The target is the bacterial large ribosomal subunit protein uL23.

Target sequence: MADLSLIIKPWVTEKANALSRMGKYVFMVKPEATKNEVRKALKKLYGVDAVKVDVVNARGRKRRFMRTFTPGRRYKKAIVTLKTGQTLDIIPK

Starting minibinder sequence: GDDEDDEELEREVRRILRELERMARRLRRAKGDRRRFEREKRRILRFASNQADRLLDRADDDDDDDVLEAVLDIVDFAIRLVDRARQ

Predicted complex (target, then binder):
């Protein structure tokens, strides 16, 4: 059963655009999300098949005086590689 | 420690970027040959994607944003090399 709430939002930067040209996309996900849960949620949300999911943990923004730290919420990033031929239209134009 | 791991990552990234530059020279020499140009382009993109996968696999369970940033730099560099070679 897919838990869609695990996907917080797409992580979109100029460099993320380069990844999309290789079939790779980055999402902000809840820290408790597993790779399989992410894969299932993306299938339900976007109809895409992730052949690989890698996660990197965000440690927070300690270098920004800690006071500008995003309060009360932590996340991690999931780097998702899609099945050949599939794309996501989540990069702003 | 953490400083030593960062230096190793930076050295590996530099090695990868140098290899991408060598591959870009091969790509530019293929401009007059459409089949060769497309083959060399695919080789560059495949190499960059493979390096990205290796770095992510190595860092997947214990990591911070440094590995993702390295992957972004490698992929962005490869895309820019390919795009410039078409001009």
């Amino acid at each position: 059963m897919a838990d869609l709430s695990l996907i917080i939002k797409p992580w979109v930067t100029e460099k993320a655009n380069a990844l999309s040209r290789m079939g790779k996309y980055v999402f902000m996900v809840k820290p408790e999300a597993t790779k399989n849960e992410v894969r299932k949620a993306l299938k339900k949300l976007y109809g895409v098949d992730a052949v690989k999911v890698d996660v990197v943990n965000a440690r927070g923004r300690k270098r920004r005086f800690m006071r500008t730290f995003t309060p009360g919420r932590r996340y991690k990033k999931a780097i998702v590689t899609l099945k050949t031929g599939q794309t996501l239209d989540i990069i702003p134009k | 420690g953490d400083d030593e791991d960062d230096e190793e990552l930076e050295r590996e990234v530099r090695r990868i970027l140098r290899e991408l530059e060598r591959m870009a020279r091969r790509l530019r020499r293929a401009k007059g040959d459409r089949r060769r140009f497309e083959r060399e382009k695919r080789r560059i993109l495949r190499f960059a994607s493979n390096q990205a996968d290796r770095l992510l696999d190595r860092a997947d369970d214990d990591d911070d944003d440094d590995v993702l940033e390295a992957v972004l730099d490698i992929v962005d560099f490869a895309i820019r090399l390919v795009d410039r070679a078409r001009q």

All structures and binding effects described here come from prediction, not from measurement.

Trial 1 makes Leu56→Arg in the binder's second helix, and the predicted call is much worse than the starting sequence, our first working design. The leucine rests against target Asp54 and Ile79, whereas the arginine variant has no reliable pose. A long, charged side chain probably suits the nonpolar Ile79 poorly, even with an aspartate nearby.

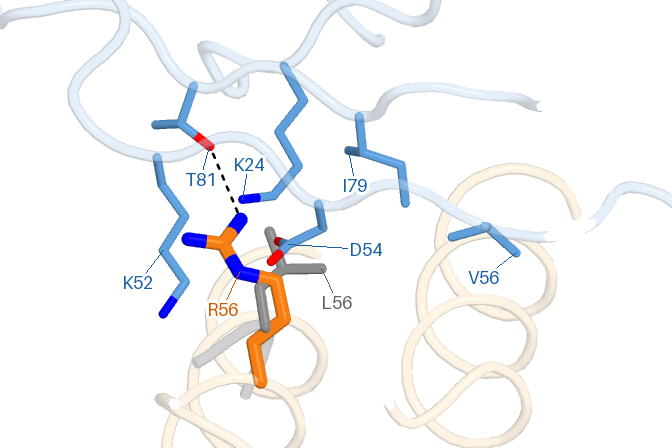
Leu56→Arg, with the old side chain gray, the new one orange, and target residues including Asp54 and Ile79 blue. The close-ups each come from a single predicted structure, whose polar contacts are dashed; the text goes by what most predictions agree on, which may be fewer bonds.

Trial 2 makes Asp64→Ile in the loop between the binder's second and third helices. Predicted target engagement is greatly reduced. The aspartate only grazes target Val56, Asn57 and Arg59, yet without it the binder cannot be placed with confidence. Such light contacts do not explain the loss.

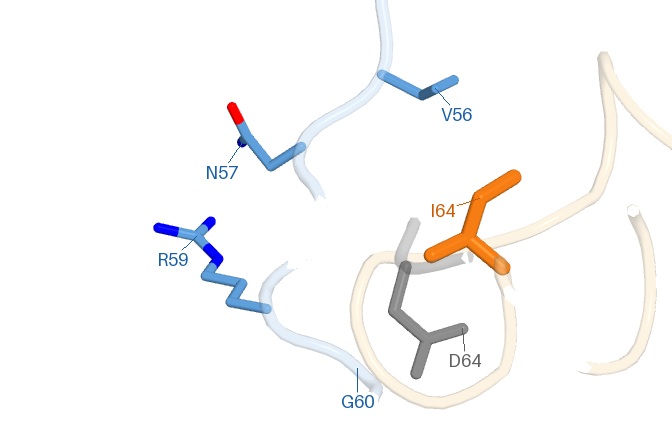
Asp64→Ile beside target Val56, Asn57 and Arg59.

Trial 3 combines Asp53→Ser, Asp64→Asn and Asp65→Gln, and expected affinity declines steeply. In the working design, binder Asp53 (second helix) forms a salt bridge with target Lys24, as binder Asp65 (third helix) does with target Lys77. The variant's pose is uncertain. Losing these charges may matter, but no single substitution can be blamed.

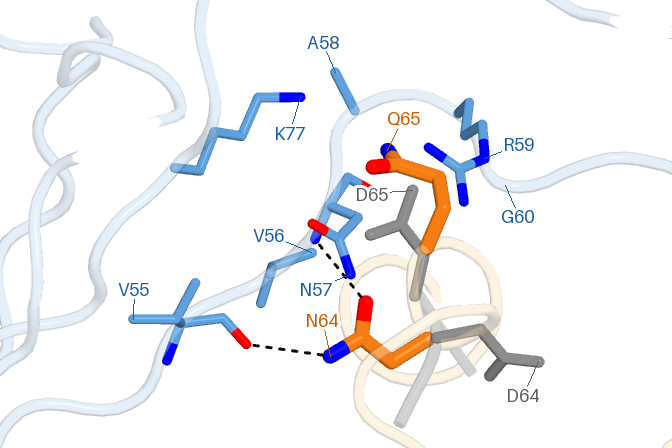
Asp64→Asn and Asp65→Gln near target Val56, Asn57, Arg59 and Lys77.

Trial 4 tests Asp64→Leu. Judged against the working design, it confers much weaker predicted binding. Like isoleucine, leucine gives no dependable pose. Since the aspartate hardly meets the target, one possibility is that it supports the shape of the binder's loop.

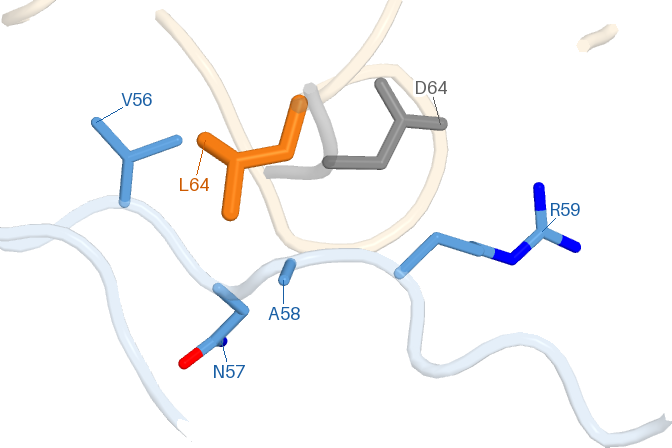
Asp64→Leu with target Val56, Asn57, Ala58 and Arg59.

Trial 5 makes Asp53→Trp, and the prediction is much worse. The aspartate pairs with target Lys24 and lies against target Lys52, while the variant finds no clear placement. A bulky, neutral ring is plausibly a poor partner for these lysines.

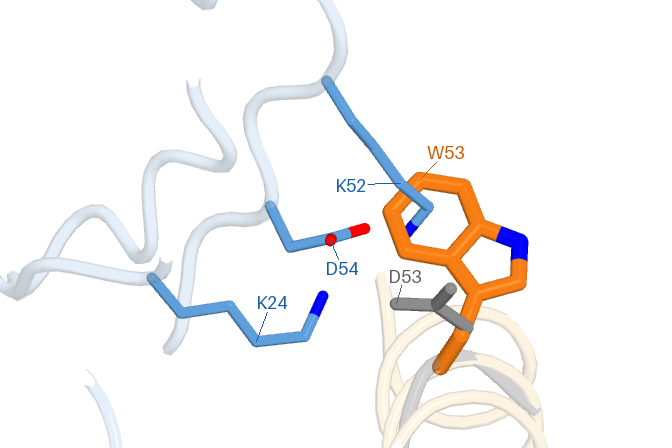
Asp53→Trp, overlaid on the earlier design's pose, with target Lys24, Lys52 and Asp54.

Trial 6 tries Asp53→Gln, and modelled engagement is reduced. Glutamine keeps the contact with target Lys52 and hydrogen-bonds to target Lys24 and Asp54. It removes a repulsion with Asp54 but also gives up the salt bridge, which suggests that the negative charge is worth more than it costs.

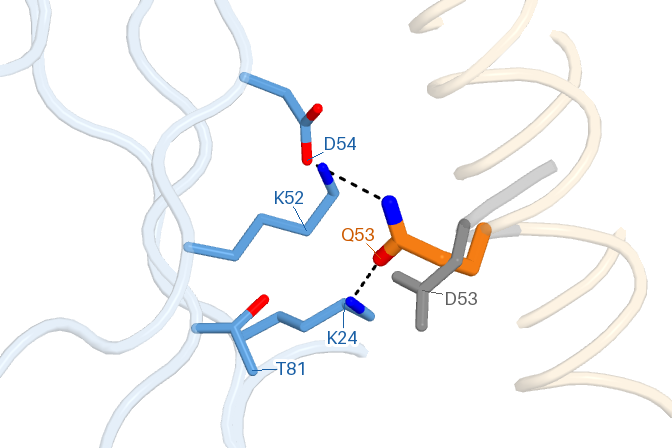
Asp53→Gln among target Lys24, Lys52 and Asp54.

Trial 7 joins Leu56→Phe with Leu68→Lys and Asp76→Asn, both in the third helix. Computed affinity falls far below that of the working design. Binder Leu68 normally nestles against target Val56, Lys77 and Ile79, while binder Asp76 merely brushes target Ala18. A lysine beside Lys77 could be unfavorable, as could a ring at binder position 56, but the pose is unresolved and the effects cannot be separated.

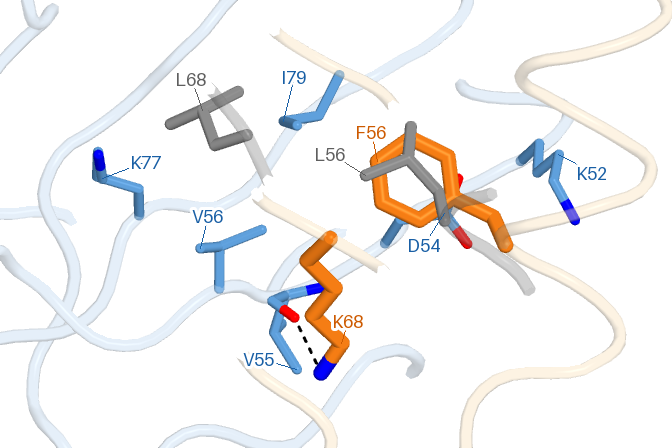
Leu56→Phe and Leu68→Lys with target Asp54, Val56, Lys77 and Ile79.

Trial 8 combines Leu45→Ile, Ser49→Tyr and Asp64→Ala, which together greatly diminish predicted binding. In the binder's second helix, Leu45 skims target Met22, and Ser49 skims target Met22 and Lys24. No trustworthy pose emerges. The result fits the earlier sensitivity of binder Asp64, though the large tyrosine could also contribute.

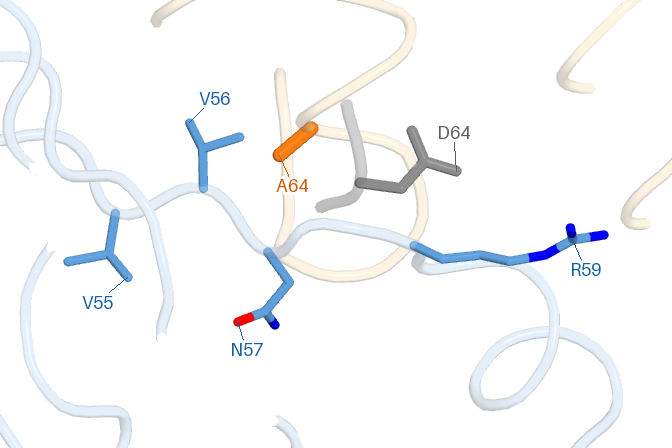
Asp64→Ala near target Val55, Val56, Asn57 and Arg59.

Trial 9 makes Glu8→Arg, Leu56→Ile and Asp60→Gly, and the computed call is much worse. Binder Glu8, in the first helix, has no lasting target contact. In the loop, binder Asp60 forms a salt bridge with target Lys35 and hydrogen-bonds to the backbone of target Val55. Glycine has no side chain to offer and may loosen the loop, but with combined substitutions and an uncertain pose, the cause stays open.

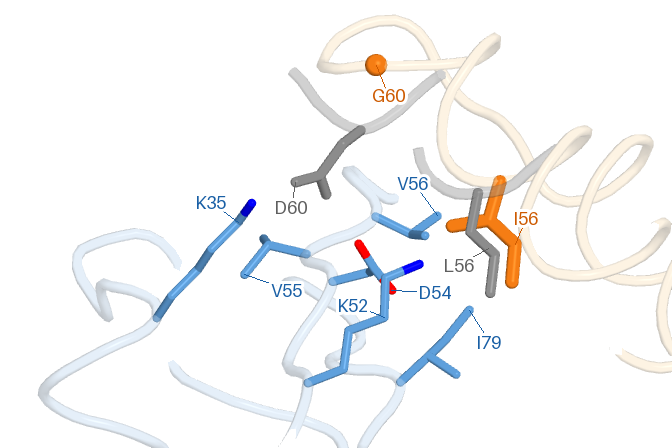
Leu56→Ile and Asp60→Gly with target Lys35, Asp54, Val55 and Ile79.

Trial 10 tests Leu68→Tyr, and predicted engagement is lower than in the working design. The leucine's fit against target Val56, Lys77 and Ile79 gives way to an ill-defined pose. This patch may lack room for a ring tipped with a polar hydroxyl.

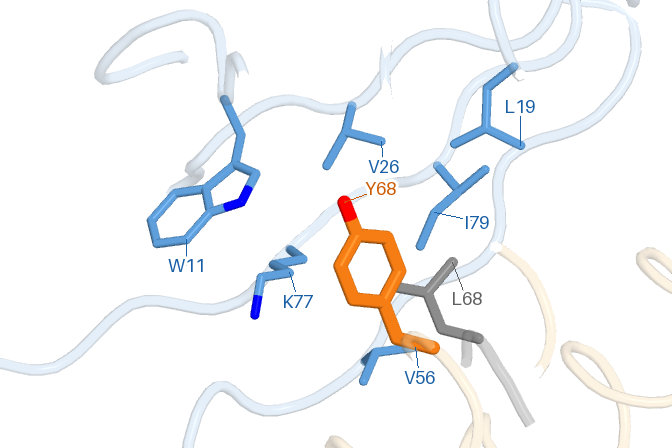
Leu68→Tyr amid target Trp11, Val56, Lys77 and Ile79.

Trial 11 makes Leu56→Asn, and expected affinity drops sharply. The variant cannot be positioned reliably. Asparagine is close to leucine in size but polar, so the contact with target Ile79 probably depends on nonpolar character.

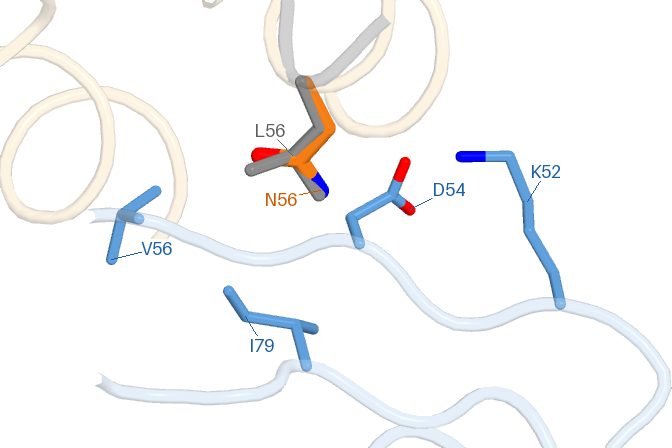
Leu56→Asn, overlaid on the earlier design's pose, with target Lys52, Asp54, Val56 and Ile79.

Trial 12 tests Leu56→Ile alone. Judged against the working design, it weakens predicted binding, though less than arginine or asparagine does. The pose is again doubtful. Isoleucine is nonpolar but branches nearer the backbone, so shape also seems to count against target Asp54 and Ile79.

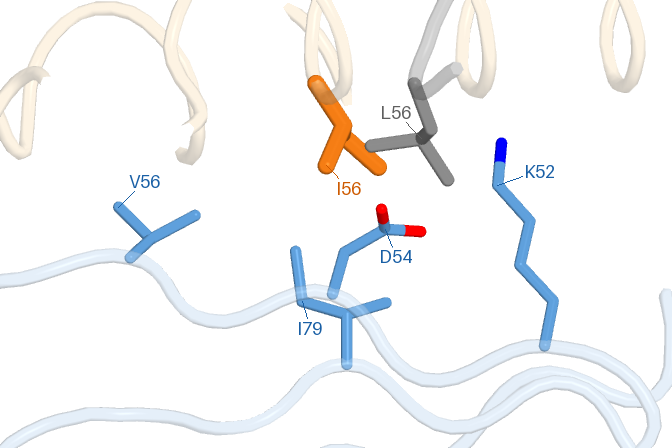
Leu56→Ile beside target Lys52, Asp54, Val56 and Ile79.

Trial 13 makes Val75→Ala in the third helix, and the predicted call is much better. Alanine keeps valine's contacts with Ala18, Leu19 and Met22 on a target helix. In addition, binder Val71 now reaches target Leu19, and binder Asp76 lies against target Lys15. The smaller side chain probably lets the helices settle closer together. This variant becomes the working design.

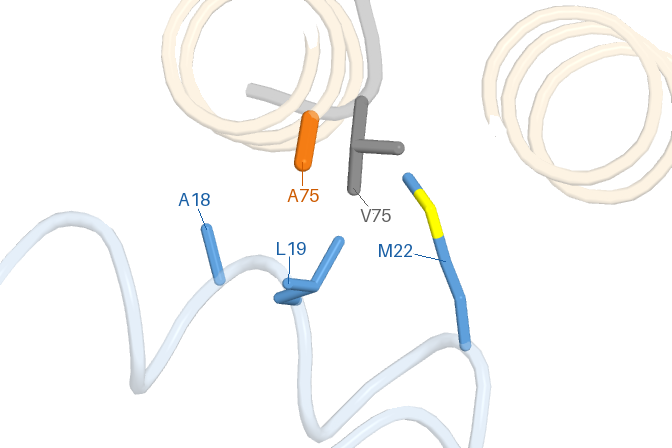
Val75→Ala facing target Ala18, Leu19 and Met22.

Trial 14 repeats Leu56→Ile on this new background, and modelled engagement is reduced. Isoleucine still meets target Asp54 and Ile79. Elsewhere, however, binder Asp65 loses its salt bridge to target Lys77, binder Leu68 leaves target Val56, and binder Ile79 leaves target Met22. A change in branching may therefore shift how the whole binder sits.

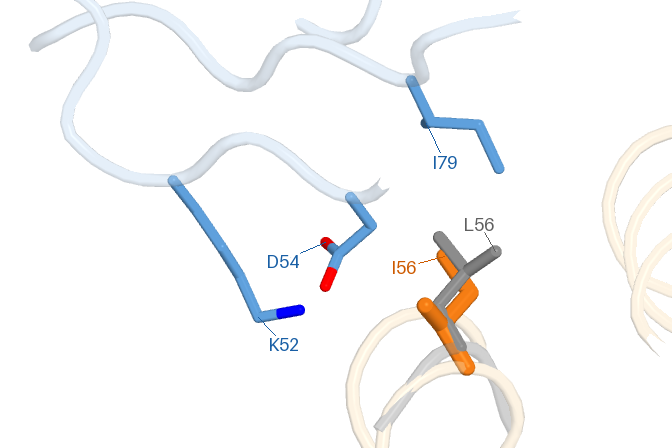
Leu56→Ile with target Lys52, Asp54 and Ile79.

Trial 15 makes Ala75→Leu, and computed affinity declines greatly. Leucine touches target Leu19 and Met22 but no longer Ala18. Binder Leu45 gains target Met22, and binder Leu68 trades target Val56 for Trp11, while binder Ala48 and Val71 lose target Met22 and Leu19, respectively. Alanine, valine and leucine together suggest that bulk here disturbs the fit between the helices.

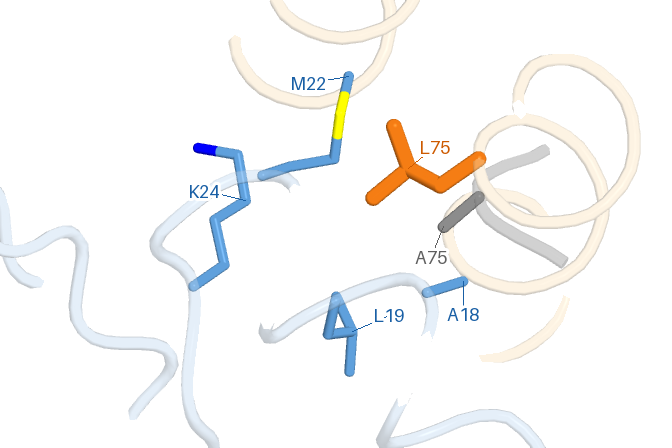
Ala75→Leu with target Ala18, Leu19, Met22 and Lys24.

Trial 16 combines Asp63→Val, Asp65→Gln and Ile79→Val. Judged against the working design, they improve predicted binding. In the binder's loop, Asp63 scarcely reaches target Asn57, whereas Val63 rests on target Val56 and makes backbone-to-backbone hydrogen bonds with target Val55 and Asn57. Valine favors an extended backbone, which may help the loop pair with the target's strand.

Binder Gln65 gives up the salt bridge to target Lys77, a residue that binder Leu68 also leaves. In the third helix, binder Val79 keeps target Ala18 and Arg21 but not Met22. Binder Asp53 now forms a salt bridge with target Lys52, and binder Asp62 meets target Asn57. No substitution can be credited alone, and all three enter the working design.

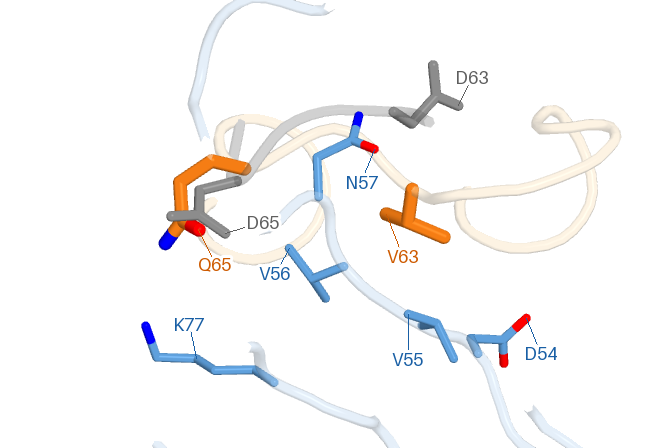
Asp63→Val and Asp65→Gln, with the old binder overlaid on the new pose, near target Val55, Val56, Asn57 and Lys77.

Trial 17 makes Asp61→Gln, Ala75→Leu and Val79→Glu, and the prediction is much worse. Binder loop position 61 loses its faint contact with target Lys35 and Val55. Binder Leu75 retains alanine's partners, and Glu79 gains a salt bridge to target Arg21. Among other shifts, binder Ala52 replaces Ala48 on target Met22, binder Leu56 trades target Asp54 for Lys24, and binder Asp53 loses its bridge to target Lys52. Given trial 15, Leu75 is a likely contributor.

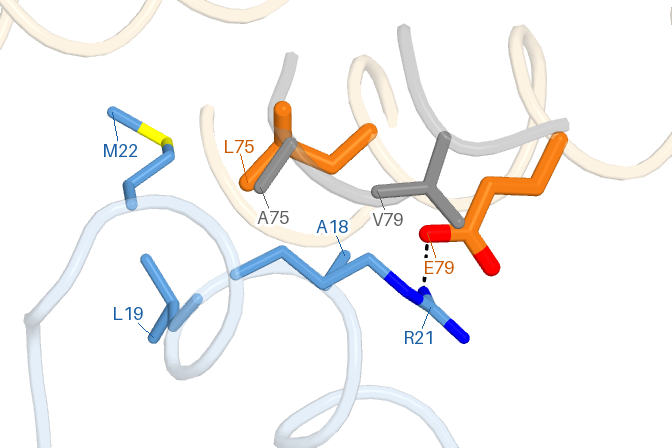
Ala75→Leu and Val79→Glu facing target Ala18, Leu19, Arg21 and Met22.

Trial 18 makes Glu69→Asp in the third helix, and predicted engagement is comparable to the working design. Binder Glu69 pairs with target Lys15 in the starting design, but by now neither it nor its replacement holds a steady contact, which may explain the indifference. Binder Val63 loses its packing against target Val56 at no evident cost. The substitution is not kept.

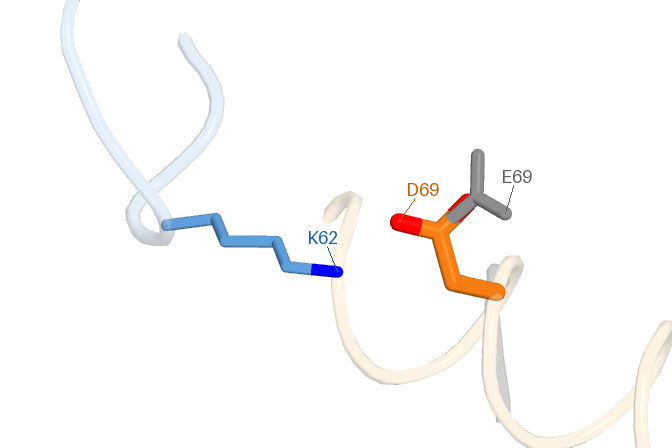
Glu69→Asp with target Lys62.

The best design overall is that of trial 16, carrying Asp63→Val, Asp65→Gln, Val75→Ala and Ile79→Val. It is predicted to bind far better than the start, and its interface is modelled with confidence.

Final sequence: GDDEDDEELEREVRRILRELERMARRLRRAKGDRRRFEREKRRILRFASNQADRLLDRADDDVDQDVLEAVLDIADFAVRLVDRARQ

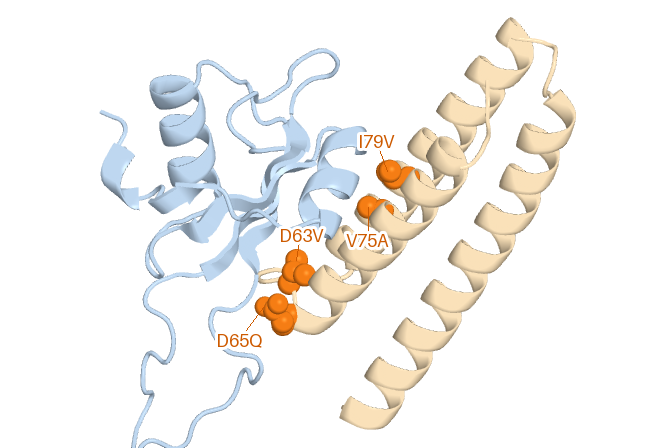
The final complex, with the target pale blue, the binder pale orange, and side chains that differ from the start as orange spheres.

Against this target, the predictions favor a close-fitting nonpolar face. A small alanine at binder position 75 suits target Ala18, Leu19 and Met22, with binder Ala48, Val71, Leu72 and Val79 packing around it. Leucine is preferred at binder positions 56 and 68, against target Ile79. In the loop, the favored arrangement has binder Val63 pairing with the target's backbone and binder Asp64 hydrogen-bonding to target Asn57, although the valine is tested only alongside other substitutions.

Around this face, the predictions favor acidic side chains, most clearly binder Asp53 against target Lys24 and Lys52. Binder Asp57, Asp73 and Asp83 pair with target Lys52, Lys15 and Arg21, respectively, but are never varied. In the binder, the predictions argue against bulk at 75, polar, charged or beta-branched residues at 56, tyrosine at 68, neutral replacements at 53 and nonpolar ones at 64.